The target is a bacterial flavin reductase like domain-containing protein.

Target sequence: MDGEIQAARREVSQPQQMPQLPGSPKELEGVEQALLALSYGVHVIGSRSSDGTLNAMLADWVMQVSFKPRLIAVAIENDARTLRFIRETNAFTVNLLHEKDGPEIARKVVMPSEGSKVRGRSEEAAAKVIDKLAEIPYGLHKSGCPVLDKGLGWIACQAEQFFPAGDHTIVVGRCVEGERLRPGEMLIERDLGWEYGG

Starting minibinder: SRRRLRRLLQQIRRRLAEAQQQVEGGNAPTREQFEEAISLFSQATEAQSSSSDDSDDDSLSLRFLRRAFLRIMIWVNNQ

In silico complex, binder last:
Amino acid sequence: MDGEIQAARREVSQPQQMPQLPGSPKELEGVEQALLALSYGVHVIGSRSSDGTLNAMLADWVMQVSFKPRLIAVAIENDARTLRFIRETNAFTVNLLHEKDGPEIARKVVMPSEGSKVRGRSEEAAAKVIDKLAEIPYGLHKSGCPVLDKGLGWIACQAEQFFPAGDHTIVVGRCVEGERLRPGEMLIERDLGWEYGG
Amino acid sequence: SRRRLRRLLQQIRRRLAEAQQQVEGGNAPTREQFEEAISLFSQATEAQSSSSDDSDDDSLSLRFLRRAFLRIMIWVNNQ
């Protein structure tokens, strides 16, 4: 394809740092204040390593980017386990959270492991992934990636391209299967209170 | 009320700063820290929706803090 850029394979190594918290929103630059106005849905990205380890990642930077073929883009932090798993298997799922039960699911996906110290080692983190999924009903898509039983719907994807984008990588996946599970609206980030809405 | 919302926003800011420092020190936030943050956000959301006229500063502050919390938790979740 003309104009395609080969995805970087980690040729640029940058230390990941936590976002900094300024004293108030008024201390933000104008562009930062404008970016704060962007609206996002809330999703769970399911993935699987080549060794069969499952992962679930809460994500807001997800958008459809093509009709033919149907493509979805997900921006993932460069050091994220989910990105590594997707590079290994080229498969992922996008689970669209529902406005009603989505906050509870989001809470369970991001819940910290109890009492852990010096965590973040890959082996220990892999074990924790299985524990958090045990509290969230899911099945496996034929790709081996988890699909949540609840939510607004899900899309199974095959990763086709990876584009470096600063401290993130944009994964472009082809939508190969999907289902809308129930009526209603998607959970949006602005409304995320972390508790069941109704 | 607006006074209660501002108080909650200050508490939220403090808790997020503590969580960030802890993560930078190599420790994940505890479940207790996470549960406290969630409770504060729930209360702030309720206080905001019960006010007929929210301050632009307070609404922007809650949006900023909610997004900052999400960034922190996504980052921790992916390590």

Every structure and outcome here is a model's prediction, and none has been tested in the lab.

## Candidate 1: Q20D

The Q20D variant is predicted to engage the target about as strongly as the reference, the best design so far (here, the starting binder). In helix 1, the binder's Q20 rests against target M18 and hydrogen bonds to the backbone of P19. The shorter aspartate keeps only the M18 contact, so that bond may be dispensable, or offset by new ones near target K117 and R119. The edit is set aside.

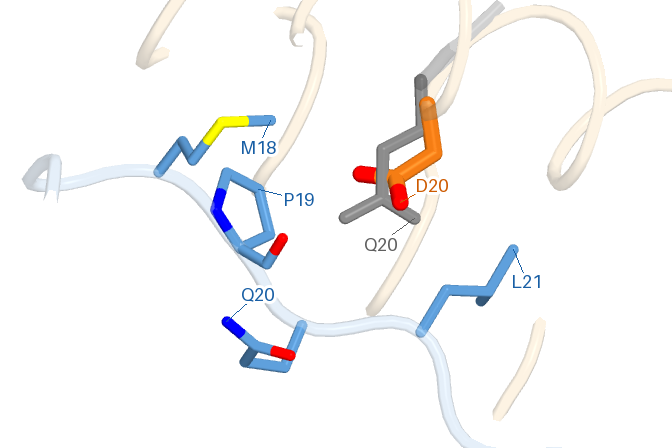
Q20D beside target M18, P19 and L21, with the old side chain in gray, the new one in orange and target residues in blue. In every panel, a dashed line is a polar contact in that particular model; a bond that most other predictions lack is treated as absent in the text.

## Candidate 2: R67E

With R67E, predicted recognition of the target is poorer than in the reference. The helix 3 arginine hydrogen bonds to the backbone of target L35 and L38 and forms a salt bridge with E189. Glutamate loses those bonds and puts a negative charge beside E189, which likely explains the setback. R67 stays.

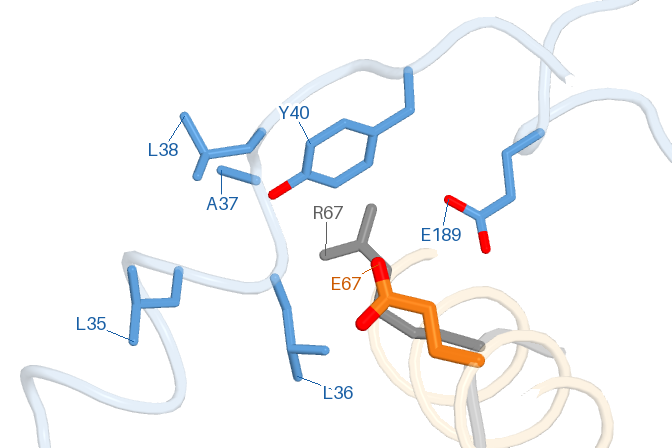
R67E with target L35, L36, L38, Y40 and E189.

## Candidate 3: P29D and S61W

With P29D and S61W present, the binder's hold is expected to stay about the same. Loop position 29 only grazes the target either way. In helix 3, serine 61 touches target P25, while tryptophan spreads over P22 through P25 and L28. That extra coverage may be cancelled by the binder's F34 losing touch with target R107 and V110. Neither edit is kept.

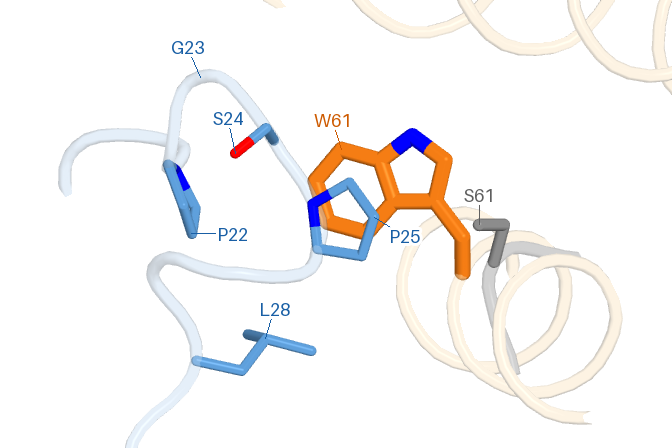
S61W alongside target P22 through P25 and L28.

## Candidate 4: R31Q and L70N

If the binder takes on R31Q and L70N, the complex is predicted to form less readily. R31, in helix 2, lies against target M111 and E114 and bonds to the backbone of P112, whereas glutamine hardly reaches the surface. In helix 3, asparagine 70 hydrogen bonds to target E189 and W194 but gives up leucine's packing against L58, D60 and E189. Either loss could be responsible, and both edits are discarded.

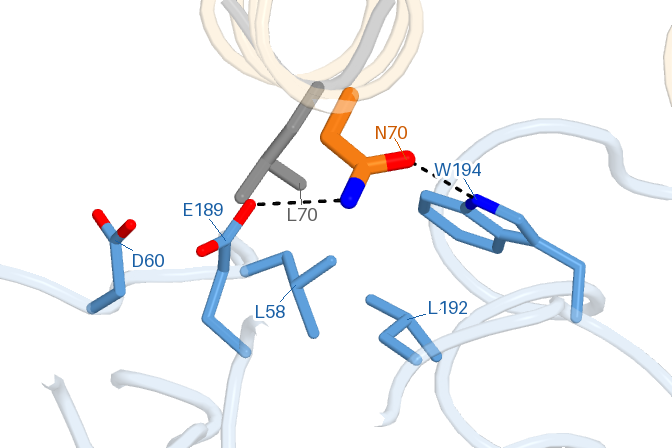
L70N among target L58, D60, E189 and W194.

## Candidate 5: E46R

The E46R variant is a keeper, predicted to bind better than the reference. The helix 2 glutamate has no lasting target contact, and arginine only brushes target E195, so direct contacts explain little. Reversing the charge near that acidic residue may help. Nearby, the binder's F41 and T45 settle against target W194 and G193, respectively. This becomes the reference.

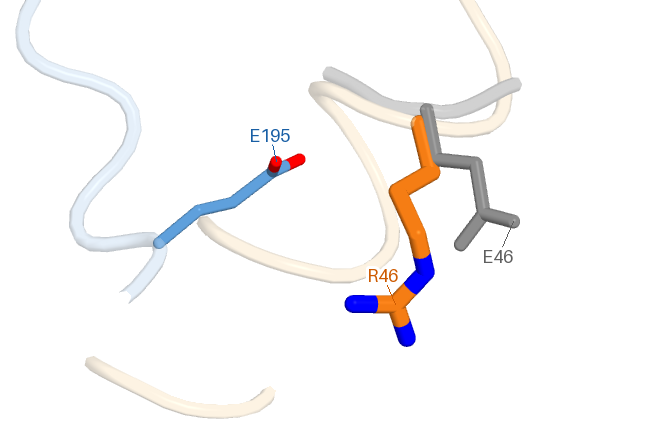
E46R near target E195.

## Candidate 6: S42A and F64M

The variant with S42A and F64M is predicted to engage the target more strongly than the reference. Alanine 42, in helix 2, retains serine's backbone hydrogen bond to target G193 and adds contact with E195. In helix 3, methionine 64 trades phenylalanine's contacts with target L21 and L28 for G23, S24 and P25, keeping P22 and L36. Its flexible chain may follow this loop better, though the gain can't be assigned to either edit alone. Both carry forward.

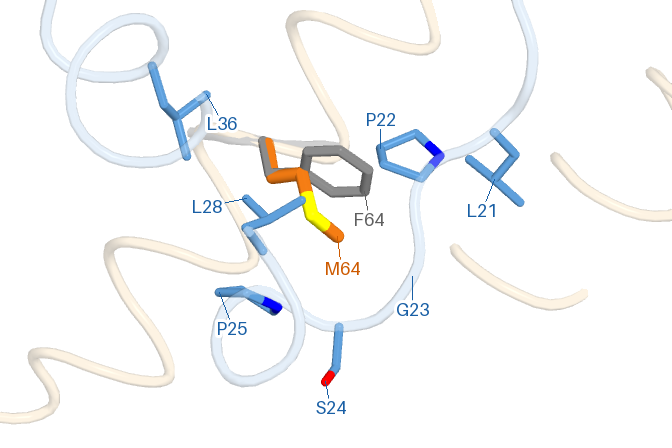
F64M against target L21 through P25, L28 and L36.

## Candidate 7: E35D and N78D

In the variant with E35D and N78D, modelled recognition improves over the reference. Shortening glutamate 35 in helix 2 costs its salt bridge to target R107. Near the binder's C-terminus, aspartate 78 gives up asparagine's hydrogen bond to target E77 but bonds to N55, T82 and the backbone of R81 and T82. A carboxylate suits such a cluster of donors and plausibly drives the gain, although it isn't tried alone. Both edits join the reference.

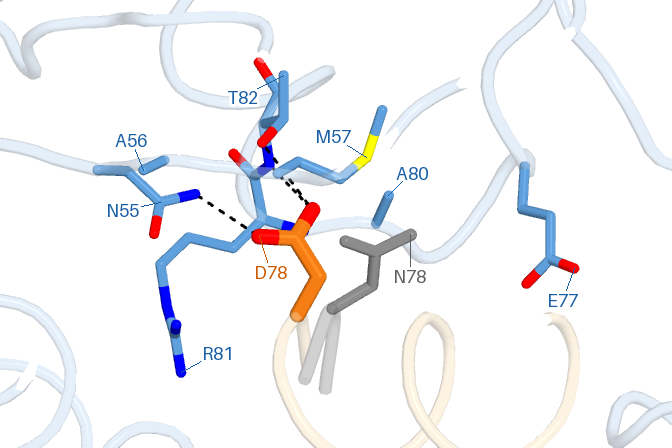
N78D with target N55, M57, E77, R81 and T82.

## Candidate 8: R66K and W75Y

Given R66K and W75Y, both in helix 3, the binder's predicted hold barely changes. Lysine 66 preserves arginine's hydrogen bonds to the backbone of target E189, R190 and L192, suggesting that either cation can serve. Tyrosine 75 exchanges tryptophan's contacts with target M18, P19, V118 and D79 for a bond to the backbone of S13. The reference is unchanged.

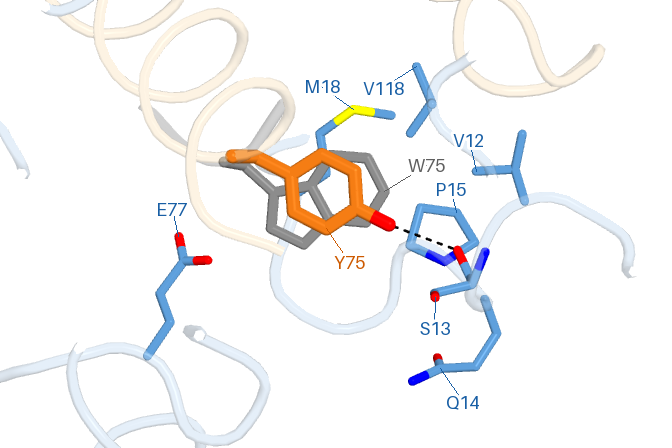
W75Y with target S13, M18, E77 and V118.

## Candidate 9: Q21R and Q79H

If the binder undergoes Q21R and Q79H, the complex is expected to form less readily. Position 21, in helix 1, makes no stable target contact with either side chain. At the binder's last residue, histidine leans on target E77, D79 and A80, and glutamine's backbone bond to R81 disappears. The binder's W75 also loses its bond to target D79, so a disturbed polar network is one possible cause. Neither edit survives.

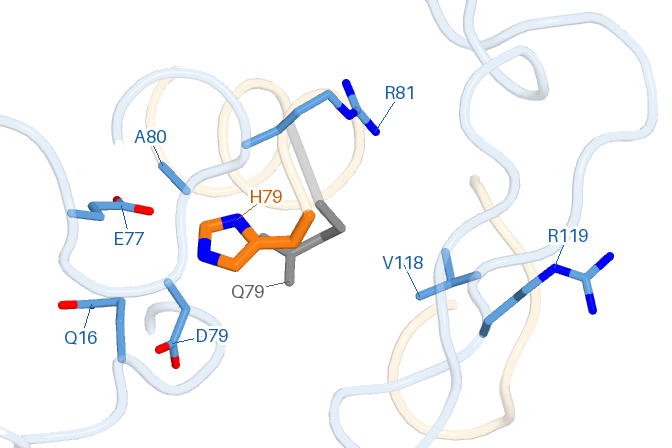
Q79H beside target E77, D79, A80 and R81.

## Candidate 10: L60V and R66W

The variant with L60V and R66W is one to drop, with weaker predicted binding than the reference. In helix 3, valine 60 still meets target P25 but no longer reaches L36. Tryptophan 66 lies along target L192, G193 and W194, sacrificing the backbone hydrogen bonds that both arginine and lysine supply. Added bulk seems a poor substitute for those bonds, though the shorter valine may share the blame.

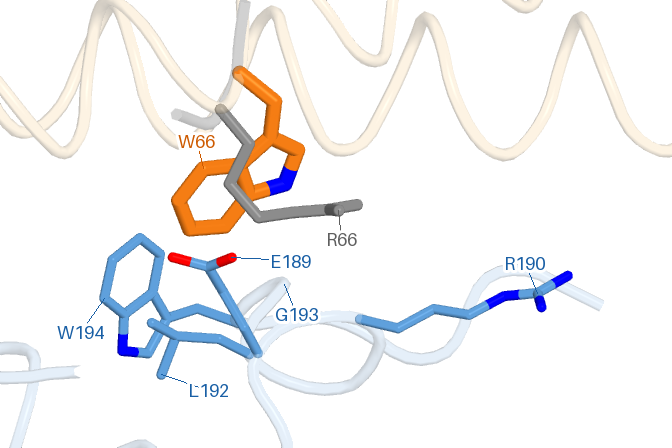
R66W along target E189, R190 and L192 through W194.

## Candidate 11: A42M and I74M

The variant with A42M and I74M is predicted to engage the target far less strongly than the reference. Methionine 42 presses on target W194 and E195, and the backbone bond to G193 is lost, perhaps because a long side chain prevents helix 2 from approaching closely. In helix 3, methionine 74 shifts isoleucine's contacts from target M57 and L58 to L58 and A59. Their separate costs are unknown, and both are rejected.

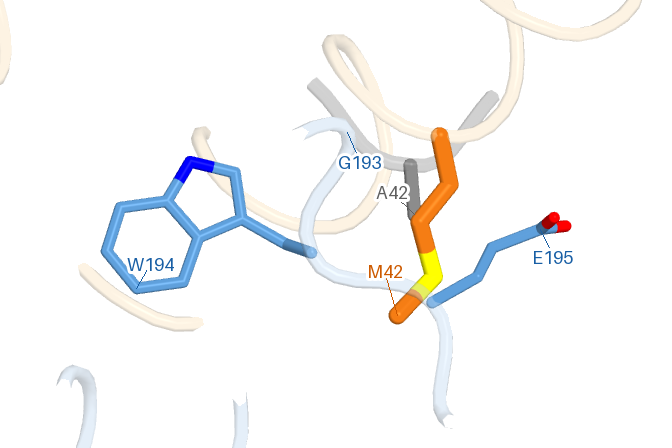
A42M next to target G193, W194 and E195.

## Candidate 12: N77S

With N77S, computed recognition falls below that of the reference. At the end of helix 3, asparagine rests on target V110 and bonds to its backbone. Serine bonds to the backbone of L58 instead and touches more residues, but the binder shifts position, and its V23, F34 and I38 lose contact with target V118, P112 and R107, respectively. Asparagine may help keep the binder seated, and it stays.

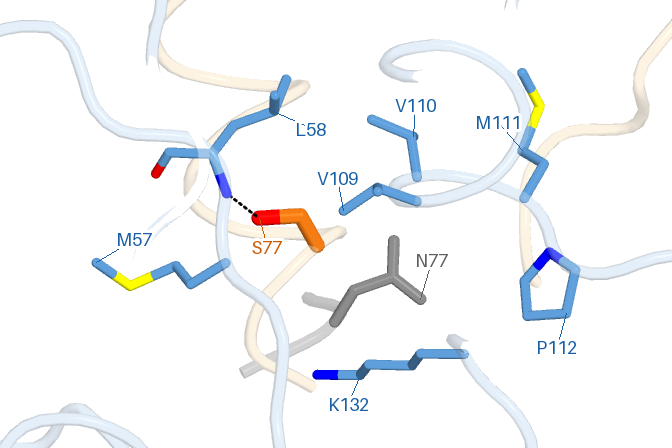
N77S among target M57, L58, V109, V110 and K132.

## Candidate 13: F41L and A42Q

Once F41L and A42Q are in helix 2, the binder's hold is predicted to loosen sharply. Leucine 41 loses phenylalanine's contact with target W194. Glutamine 42 bonds to the backbone of G193 and W194, replacing alanine's direct backbone-to-backbone link. Crowding at 42 is again plausible, but the missing aromatic ring could matter as much. Both edits are dropped.

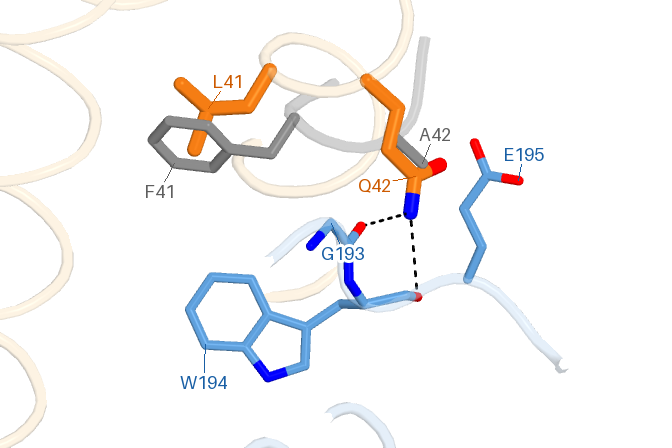
F41L and A42Q with target G193, W194 and E195.

## Candidate 14: R67P and M73F

With R67P and M73F, the complex is predicted to form far less readily. The binder can't be placed reliably, so its new contacts are unknown. Proline cannot reproduce R67's bonds to target L35, L38 and E189, and it probably disrupts helix 3. Phenylalanine might also fit poorly where the binder's M73 meets target V110 and P112. Neither is retained.

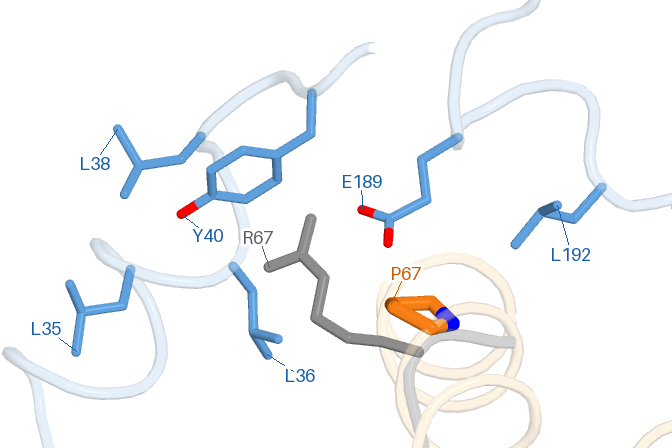
R67P with target L35, L36, L38 and E189.

## Candidate 15: I38Y and S61W

The variant with I38Y and S61W is another to drop, predicted to bind worse than the reference. Tyrosine 38, in helix 2, touches target R107 and W194, just as isoleucine does. Tryptophan 61 this time reaches only target P25, which the binder's M64 no longer touches. The larger side chains gain no new partners, and the contacts don't clearly explain the decline.

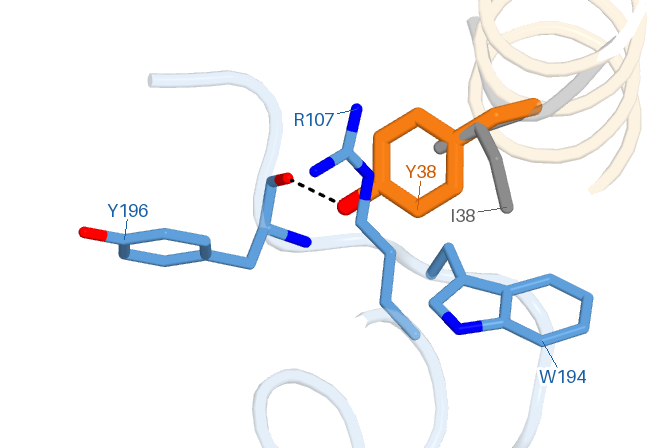
I38Y beside target R107, W194 and Y196.

## What this target wants

The best design is candidate 7, carrying E35D, S42A, E46R, F64M and N78D. It is predicted to bind far better than the starting binder, with a confidently modelled interface.

Final sequence: SRRRLRRLLQQIRRRLAEAQQQVEGGNAPTREQFDEAISLFAQATRAQSSSSDDSDDDSLSLRMLRRAFLRIMIWVNDQ

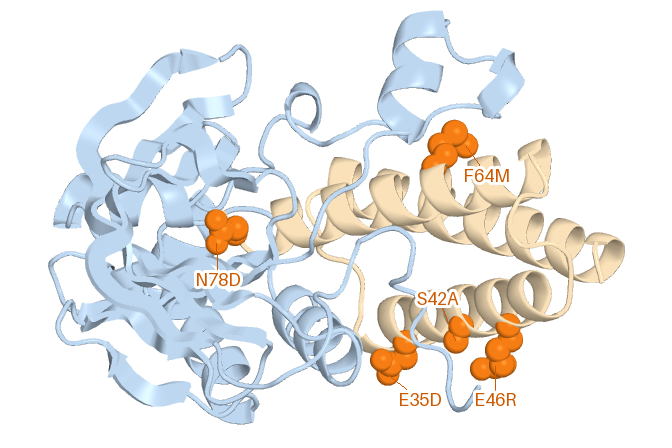
The final complex, with the target in pale blue, the binder in pale orange and side chains that differ from the start as orange spheres.

Helix 3 carries much of the interface, with helix 2 alongside. The predictions favor arginine at binder position 67, reaching target E189 and nearby backbone, and arginine or lysine at 66 for the backbone around target R190. They favor nonpolar side chains at binder positions 60 and 64 against target P25 and L36, at 34 and 73 against V110 and P112, and at 38, 41 and 70 around W194.

Near target G193 and E195, the preferred binder has a small residue at 42 and arginine at 46. At its C-terminus, it has asparagine at 77 and aspartate at 78, the latter accepting hydrogen bonds around target N55 and T82.

The predictions argue against an acid at binder position 67 and serine at 77. More tentatively, since these come in paired edits, they disfavor proline within helix 3, long side chains at 42 and tryptophan at 66. Throughout, touching more target residues is no guarantee of stronger predicted binding, especially when an existing backbone hydrogen bond is given up.